A phenylalanine on a loop of SsgB, the sporulation-specific cell division protein from Streptosporangiales, is the landmark of this site: both chains of the starting antibody Fv gather around its ring. All structures and outcomes described here are computed predictions, assessed at the interface and not measured.

Target sequence: MSSSGTSITCEVGLQLIVPDRAPVPLVARLDYSVDDPYAIRAAFHVGDDEPVEWIFARELLTVGIIRETGEGDVRIWPSQDGKERMVNIALSSPFGQARFHAQVAPLSEFLHRTYELVPAGQESDYIDIDAEIAEHLS

Starting design: VH: QVQLVQSGAEVKKPGASVKVSCKAFGYNFRFSYMHWVRQAPGQGLEWVGWIYPNRGRTNYAQKFQGRVTMTRDTSISTAYMELSRLRSDDTAVYYCARQYPGEKPFAIWGQGTMVTVSS VL: DIQMTQSPSSVSASVGDRVTIACRASESIKNKLNWYQQRPGKAPQLLIYAASNLLSGVPSRFSGSGSGTDFTLTINSLQPEDFATYYCQQYYSDPRTFGGGTKLEIK

Computed backbone of the complex, before any changes:
């Protein structure tokens, strides 16, 4: 996990759930930046192929750890594995579907660090920077 | 179901501007790149550019830089493309298309908007 | 900018024929190539992504192959609904670029 004054990056181990097969372990790289303060970029590394990047709302992950939520082609919901709190992420597209299963703790830590960088409710202070620059030139 | 619905056909004079809309249904409009592609009658497909709705960031093909403006209204999941100083060779069908994450192809296209520029 | 050269520009063929369409990139695009079908008066429809993967619902008579700079779309045993224009498109980098198209006409 690494961070700067403008971004947070971490790698999270998770499992790809494959029907009728053992889950496939993989790593996702999560990125958050003040330059896109509402969004999380998740890059899923499957095998030797280039990572598959998805973008979804930070709030979607925050809520999805607590209760089932979704927005379009992304669904996130919690579960339990014994005493361990888990989260499920389901992604859908015309190309197929994927379901990931991960521990909550590392995701919670990542989210906590993003909220230290840009608190909930303050995201709009970072949006439309190009528009603000244009207005200053008028 | 995932769908893109575009505004109706337009007839314009040279020198005018046109603004085409593309309303998205059934997916996360804010965080999906929207592309615009045009096709002159009897001709091939030509990429115009894209917009990232969450930030309003754009990238235009060099040919259209300075004449095209892409915008959006995330509250109604709608993207817009405005082309100014129209010429007769801007006569084309204009399509919007969603870029999908991962494989990044255009699996979903709008129905197209015919823009005719004639004197 | 990556230029996409598509050949032939048109093909006359009969139902049941096998047709091959070529697409060449001016530099390596790895496997980041799509194939689209466009019927007259309709928007393009994605057939194949990542050079060789058929979109769900596309008939198995369509196949794609190639990597790097040279790519091929093959249609086995043409059907009446296959008479359309076909475009390749690279998505390796912006600007996204298309081949010039191949019009498949009934003989």
């Amino acid at each position: 996990m690494s961070s700067s004054g403008t971004s947070i990056t971490c790698e999270v181990g998770l499992q790809l759930i494959v029907p009728d097969r053992a889950p496939v372990p993989l790593v996702a790289r999560l990125d958050y930046s003040v330059d896109d303060p509402y969004a999380i970029r998740a890059a899923f590394h499957v095998g030797d192929d280039e990572p598959v990047e998805w973008i979804f709302a930070r709030e979607l992950l925050t809520v999805g750890i607590i209760r089932e939520t979704g927005e379009g082609d992304v669904r996130i919901w919690p579960s339990q594995d014994g005493k361990e709190r888990m989260v499920n992420i389901a992604l859908s597209s015309p190309f197929g579907q994927a379901r990931f299963h991960a521990q909550v703790a590392p995701l919670s830590e990542f989210l906590h660090r993003t909220y230290e960088l840009v608190p909930a409710g303050q995201e709009s202070d970072y949006i439309d920077i190009d528009a603000e620059i244009a207005e200053h030139l008028s | 179901q995932v769908q893109l619905v575009q505004s109706g056909a337009e007839v314009k004079k040279p020198g005018a501007s046109v603004k085409v809309s593309c309303k998205a249904f059934g997916y996360n409009f804010r965080f999906s790149y929207m592309h615009w592609v045009r096709q002159a009658p009897g001709q091939g497909l030509e990429w115009v550019g894209w917009i990232y709705p969450n930030r309003g960031r754009t990238n235009y093909a060099q040919k259209f830089q300075g004449r095209v403006t892409m915008t959006r209204d995330t509250s109604i999941s709608t993207a817009y493309m405005e082309l100014s100083r129209l010429r007769s060779d801007d006569t084309a069908v204009y399509y919007c298309a969603r870029q999908y994450p991962g494989e990044k192809p255009f699996a979903i296209w709008g129905q197209g908007t015919m823009v005719t520029v004639s004197s | 900018d990556i230029q996409m050269t598509q050949s032939p520009s048109s093909v006359s063929a009969s139902v049941g024929d096998r047709v091959t369409i070529a697409c060449r990139a001016s530099e390596s695009i790895k496997n980041k190539l799509n194939w689209y079908q466009q019927r007259p008066g309709k928007a393009p429809q994605l057939l194949i992504y990542a050079a060789s993967n058929l979109l769900s619902g596309v008939p198995s008579r369509f196949s794609g192959s190639g990597s790097g700079t040279d790519f091929t779309l093959t249609i086995n045993s043409l059907q009446p609904e296959d008479f359309a224009t076909y475009y390749c498109q690279q998505y390796y980098s912006d600007p996204r670029t298309f081949g010039g198209g191949t019009k498949l006409e009934i003989k």

HC and LC denote the binder's heavy and light chains, each numbered sequentially. Initially, target F95 is surrounded by HC Y100 and P105 and LC L46, Y49 and L55, while target D36, E50, E71 and D73 meet polar or basic partners. Each design applies its swaps to the template, the best design so far.

## Design 1

HC N28H/P101F replaces an asparagine hydrogen-bonded to target E71 and a proline resting on target W54. The model output is impaired binding, and the starting design remains the template. HC H28 now lies against target L60, and HC F101 against target E53 and I55. These contacts apparently do not repay the ones surrendered.

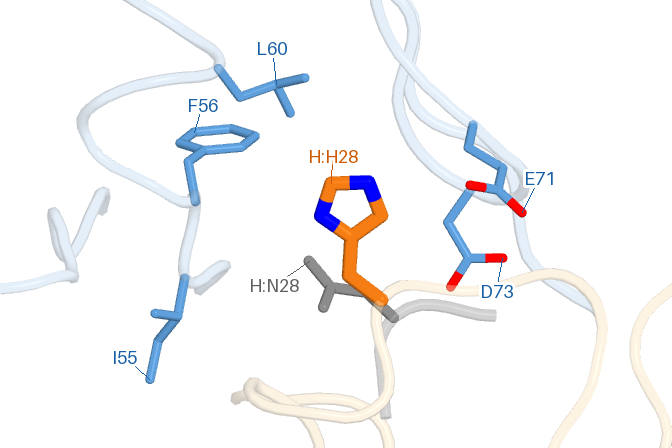
HC N28H near target F56, L60 and E71, with the old side chain gray, the new one orange and the target blue. Here and below, any dashes link polar atoms that lie close in one sampled model; a bond that most other predictions lack is treated as absent in the text.

## Design 2

HC N28K/F31R/P105F alters the partners of target E71, the target patch of Y38, A39, I55, F56 and A57, and target F95, respectively. Once these swaps are in, predicted affinity is far lower, and they are dropped. No reliable pose emerges. Placing a charged arginine on a largely hydrophobic patch is one plausible cause.

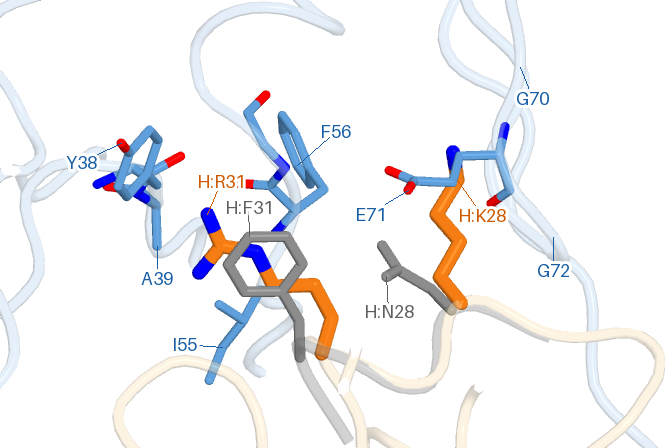
HC F31R/N28K laid onto the template's pose, near target Y38, I55, F56 and E71.

## Design 3

HC Y27F/Y52M/R55T/R98T changes a tyrosine grazing target G72 and D73, the hydrogen-bond partners of target D36 and the D35 backbone, and an arginine salt-bridged to target D73. Following these swaps, the binder is expected to bind far less tightly, so the template stands. Its placement is uncertain, perhaps because so much polar pairing is removed at once.

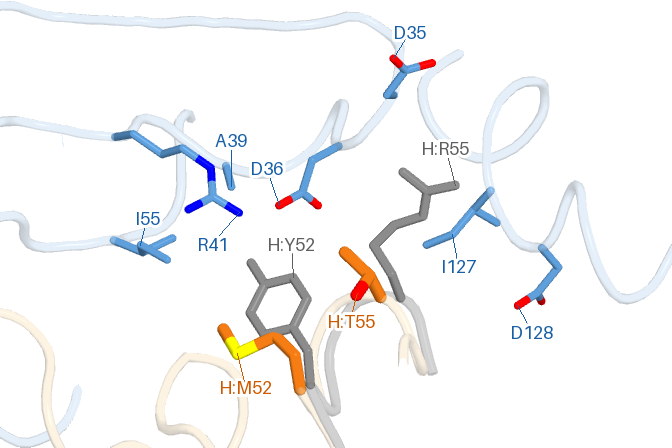
HC R55T/Y52M laid onto the template's pose, near target D35 and D36.

## Design 4

HC R55A/P101I shortens the arginine at target D35 and D36 and replaces the proline on target W54. Predicted binding goes down, and neither swap is kept. HC I101 still meets target W54 and HC Y52 gains target I55, but HC A55 only brushes target D36. The lost hydrogen bond to the target D35 backbone probably contributes.

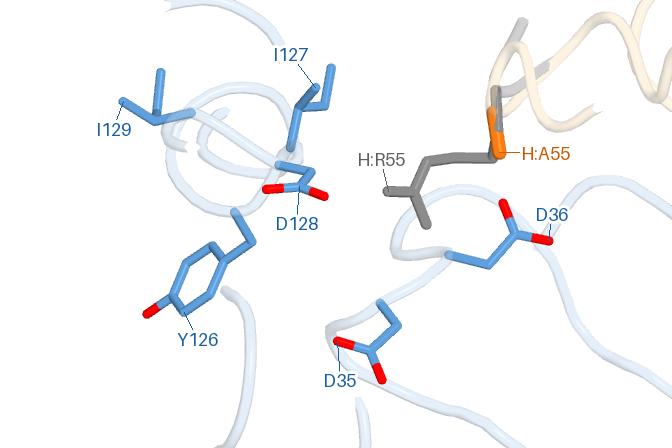
HC R55A near target D35, D36 and I127.

## Design 5

HC N28H/G102M/P105Y changes the partner of target E71, a glycine skimming target V52 and E53, and the proline on target F95; LC K30R changes a residue without steady contact. Affinity is estimated to be far below the template's, and the swaps are discarded. The pose is unresolved, so crowding by the enlarged CDR-H3 residues is only a possibility.

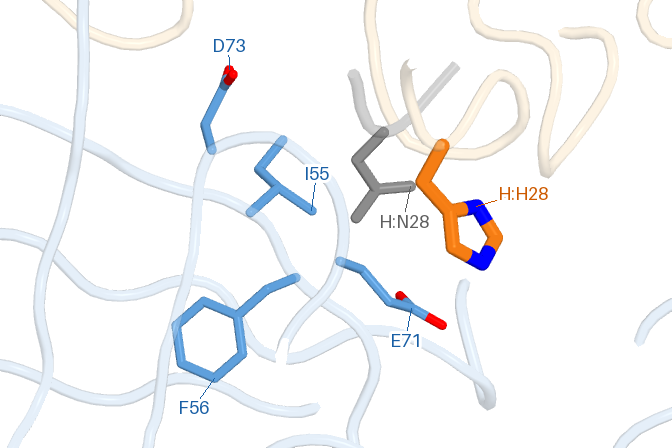
HC N28H near target E71 and D73.

## Design 6

HC G26N/R55Y/R98Y with LC Y49S replaces a glycine grazing target G72, the arginines at target D35 and D73, and a tyrosine against target F95. The model reports severely impaired binding, leaving the template in place. No dependable arrangement is found. Withdrawing positive charge from an acidic surface and shrinking a neighbor of target F95 could both hurt.

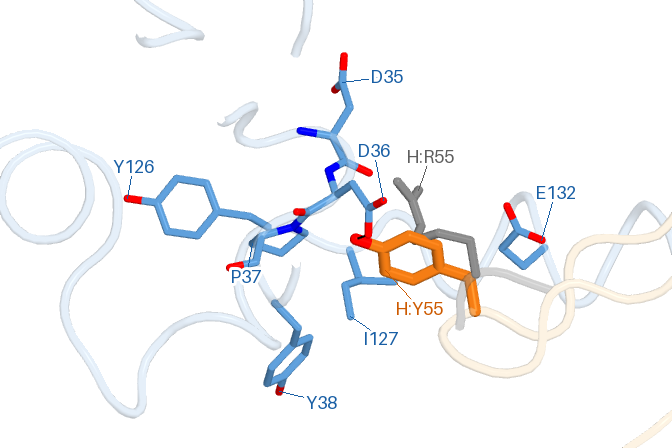
HC R55Y near target D35, D36 and Y126.

## Design 7

HC N54Y/Y100S exchanges a hydrogen-bond partner of target D36 and the ring lying on target S93, P94 and F95. With these in the sequence, computed affinity is much lower, and the pair is rejected. The new contacts cannot be assigned. Tyrosine may be too large beside target D36, and serine too small to cover the target loop.

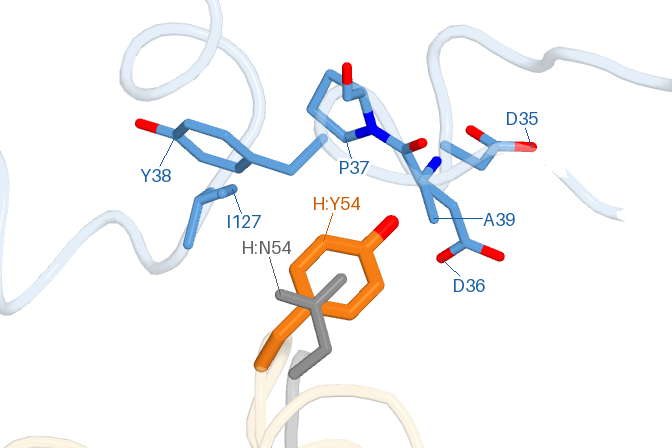
HC N54Y near target D36, Y38 and A39.

## Design 8

HC N54W/R98H/A107V with LC L55Y alters the partners of target D36 and D73, an alanine on target P94, and a leucine on target P94 and F95. The resulting binder is predicted to hold far less tightly and is set aside. It has no trustworthy pose; added bulk and a weakened salt bridge are both candidate causes.

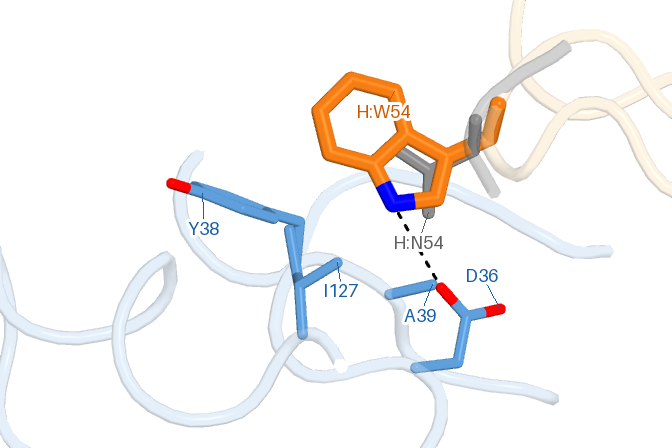
HC N54W near target D36, Y38 and I127.

## Design 9

HC N54S/P101G/E103N replaces the asparagine bonded to target D36, the proline on target W54 and a glutamate lacking steady contact. Modelled binding goes up, and this design becomes the template. HC S54 keeps the hydrogen bond, HC G101 grazes target E53, and HC N103 grazes target E50 and E53. Removing a negative charge near these glutamates may ease repulsion, and glycine may let the loop settle, though no swap is isolated.

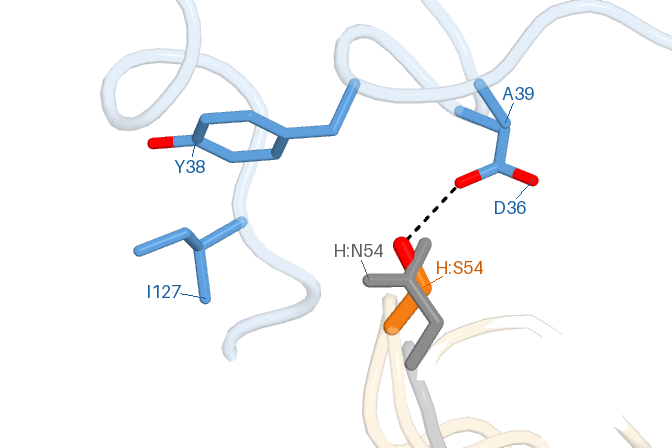
HC N54S near target D36, Y38 and A39.

## Design 10

HC K104L with LC K30S changes a lysine against target F95 and another with no regular partner. Estimated affinity exceeds the template's, and both swaps are carried forward. HC L104 spans target V52 and F95, HC N103 gains a hydrogen bond to the target E53 backbone, and LC S30 remains unengaged. Leucine plausibly suits these nonpolar neighbors better than lysine does.

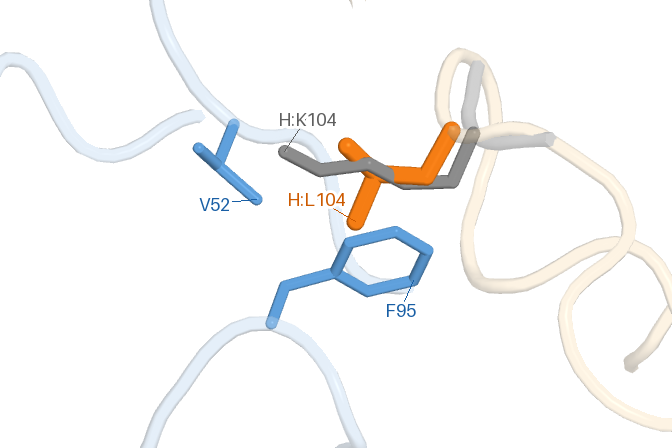
HC K104L near target V52 and F95.

## Design 11

HC R55F/R98L/P105T replaces the arginine at target D35 and D36, the arginine paired with target D73, and the proline on target F95. The model indicates greatly impaired binding, so design 10 remains the template. HC F55 touches target D36 and I127 without a hydrogen bond, HC L98 and T105 disengage, and LC L55 loses target P94. HC Y100 gains contacts, including a hydrogen bond to target D73, but these seem a poor substitute for the salt bridge and other losses.

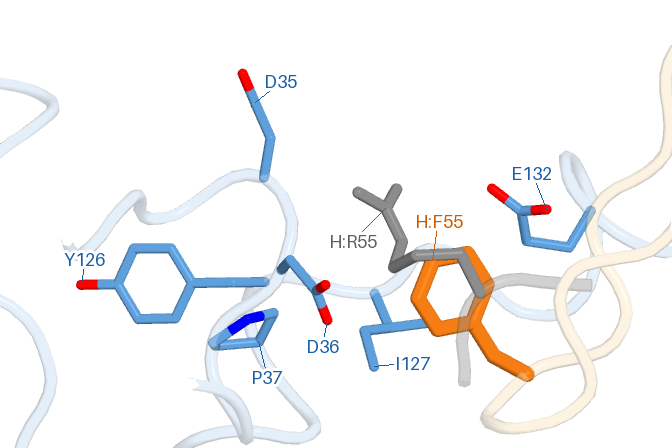
HC R55F near target D35, D36 and I127.

## Design 12

HC F31Y/P105I alters the ring on the target's hydrophobic patch and the proline on target F95, while LC S30K/S52T alters serines without steady contacts. Once these are introduced, expected affinity is far lower, and none is retained. HC Y31 loses target Y38. HC I105 keeps target F95, but HC A107 loses it, and HC G102 and N103 lose their hydrogen bonds to the target E53 backbone. The proline may therefore help shape CDR-H3.

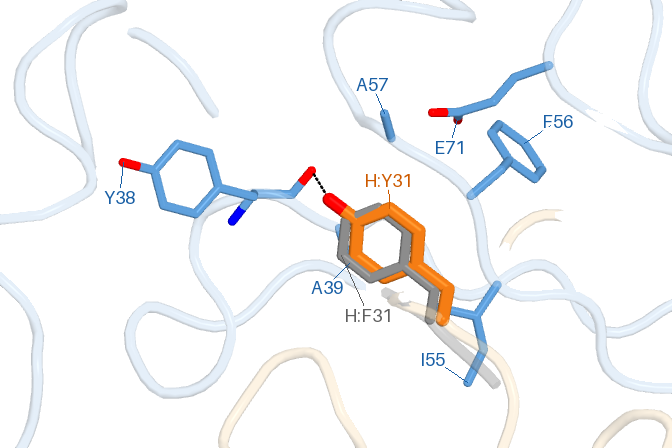
HC F31Y near target Y38, I55 and F56.

## Design 13

HC R57K/F106L with LC Y91D/R96W changes only residues lacking steady target contact. Following these swaps, the binder is predicted to bind more tightly and becomes the template. The new residues also stay off the target, although LC S56 gains a hydrogen bond to the target P94 backbone. Direct contacts do not explain the gain well; an indirect adjustment of the loops is possible.

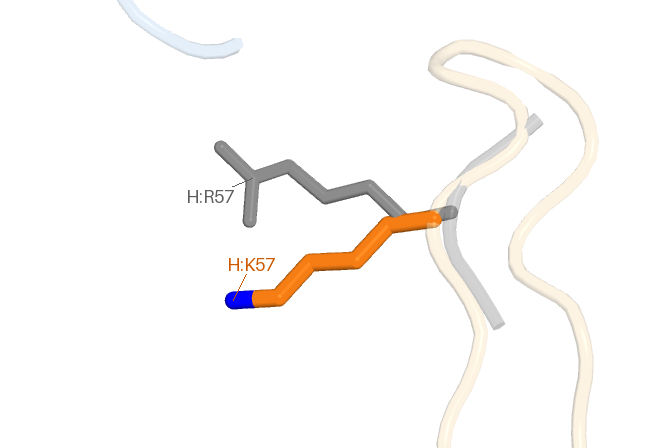
HC R57K, with no target residue close enough to be drawn.

## Design 14

HC S54N/N103Y reverts the serine bonded to target D36 and replaces the asparagine now bonded to the backbone of target P51 and E53. Computed binding drops sharply, and design 13 stays the template. HC N54 preserves its bond, whereas HC Y103 merely leans on target P51 and E53. HC R30 loses target Y38, and HC I108 gains target P94. The missing backbone hydrogen bonds seem the likeliest cost.

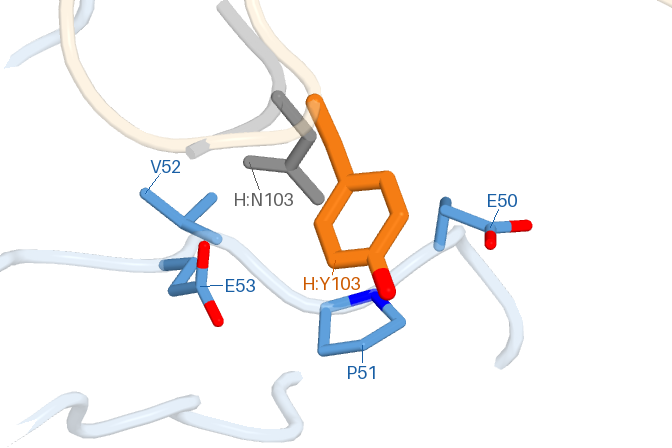
HC N103Y near target P51, V52 and E53.

## Design 15

HC Y27H/R55W changes the tyrosine skimming target G72 and D73 and an arginine that now bonds to the backbone of target D35 and Y126 and touches target D36 and I127. Affinity is estimated to be lower than the template's, and the pair is dropped. HC W55 keeps the target D35 bond but loses target Y126 and I127. HC H27 meets target E71, while HC N28 lets go of it and HC R30 leaves target Y38. Either swap could be responsible.

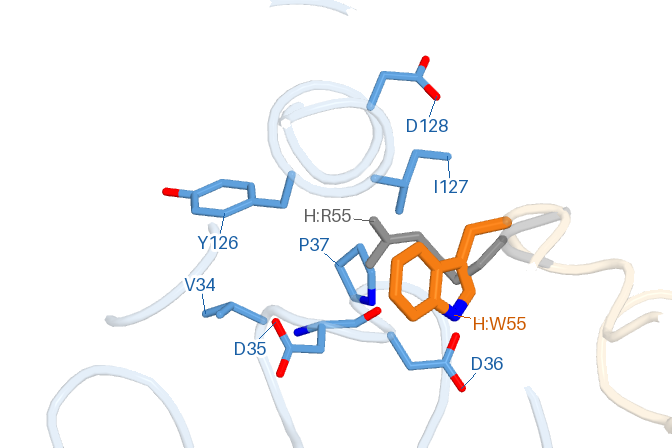
HC R55W near target D35, D36, Y126 and I127.

## Design 16

HC R30Y/F31W/S54K with LC Y49L replaces the partners of target Y38, the hydrophobic patch, D36 and F95, respectively. The model output is strongly impaired binding, and the template is unchanged. No pose is firm enough to interpret, though tryptophan and lysine may overfill their sites.

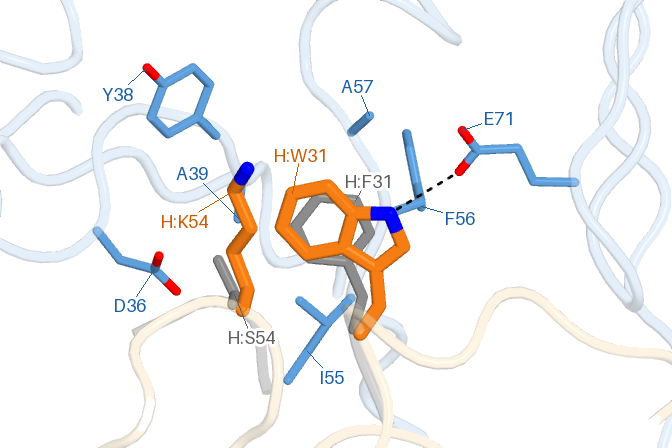
HC F31W/S54K near target D36, Y38, I55 and F56.

## Overall result and site preferences

Design 13 is the best overall, with a confidently modelled interface and predicted binding far better than the starting design's. It carries HC N54S/R57K/P101G/E103N/K104L/F106L and LC K30S/Y91D/R96W.

Final design: VH: QVQLVQSGAEVKKPGASVKVSCKAFGYNFRFSYMHWVRQAPGQGLEWVGWIYPSRGKTNYAQKFQGRVTMTRDTSISTAYMELSRLRSDDTAVYYCARQYGGNLPLAIWGQGTMVTVSS VL: DIQMTQSPSSVSASVGDRVTIACRASESISNKLNWYQQRPGKAPQLLIYAASNLLSGVPSRFSGSGSGTDFTLTINSLQPEDFATYYCQQDYSDPWTFGGGTKLEIK

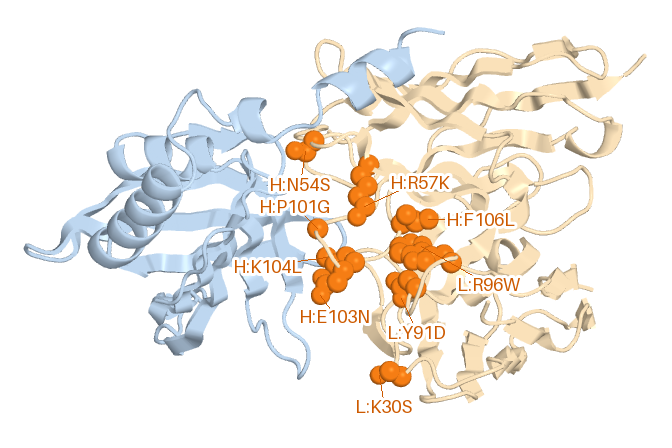
The final complex, with the target pale blue, the binder pale orange and side chains that differ from the start as orange spheres.

The predictions favor nonpolar and aromatic cover for target P94 and F95, supplied by HC Y100, L104, P105 and A107 and LC L46, Y49 and L55. They also favor phenylalanine at HC 31 on the patch around target I55 and F56.

The acidic surface suits basic residues and hydrogen-bond donors: HC R98 for target D73, LC K32 for target E50, HC N28 for target E71, and HC Y52, a small polar HC 54 and HC R55 around target D35 and D36. The target backbone at P51 and E53 pairs with HC G102 and N103, in a stretch that fares best with small, neutral residues.

Because swaps always come in groups, individual effects remain inferences. With that limit, the predictions argue against replacing HC R55, R98, F31 or P105, placing bulky side chains at HC 54, 101 or 103, and trading hydrogen bonds or salt bridges for extra packing.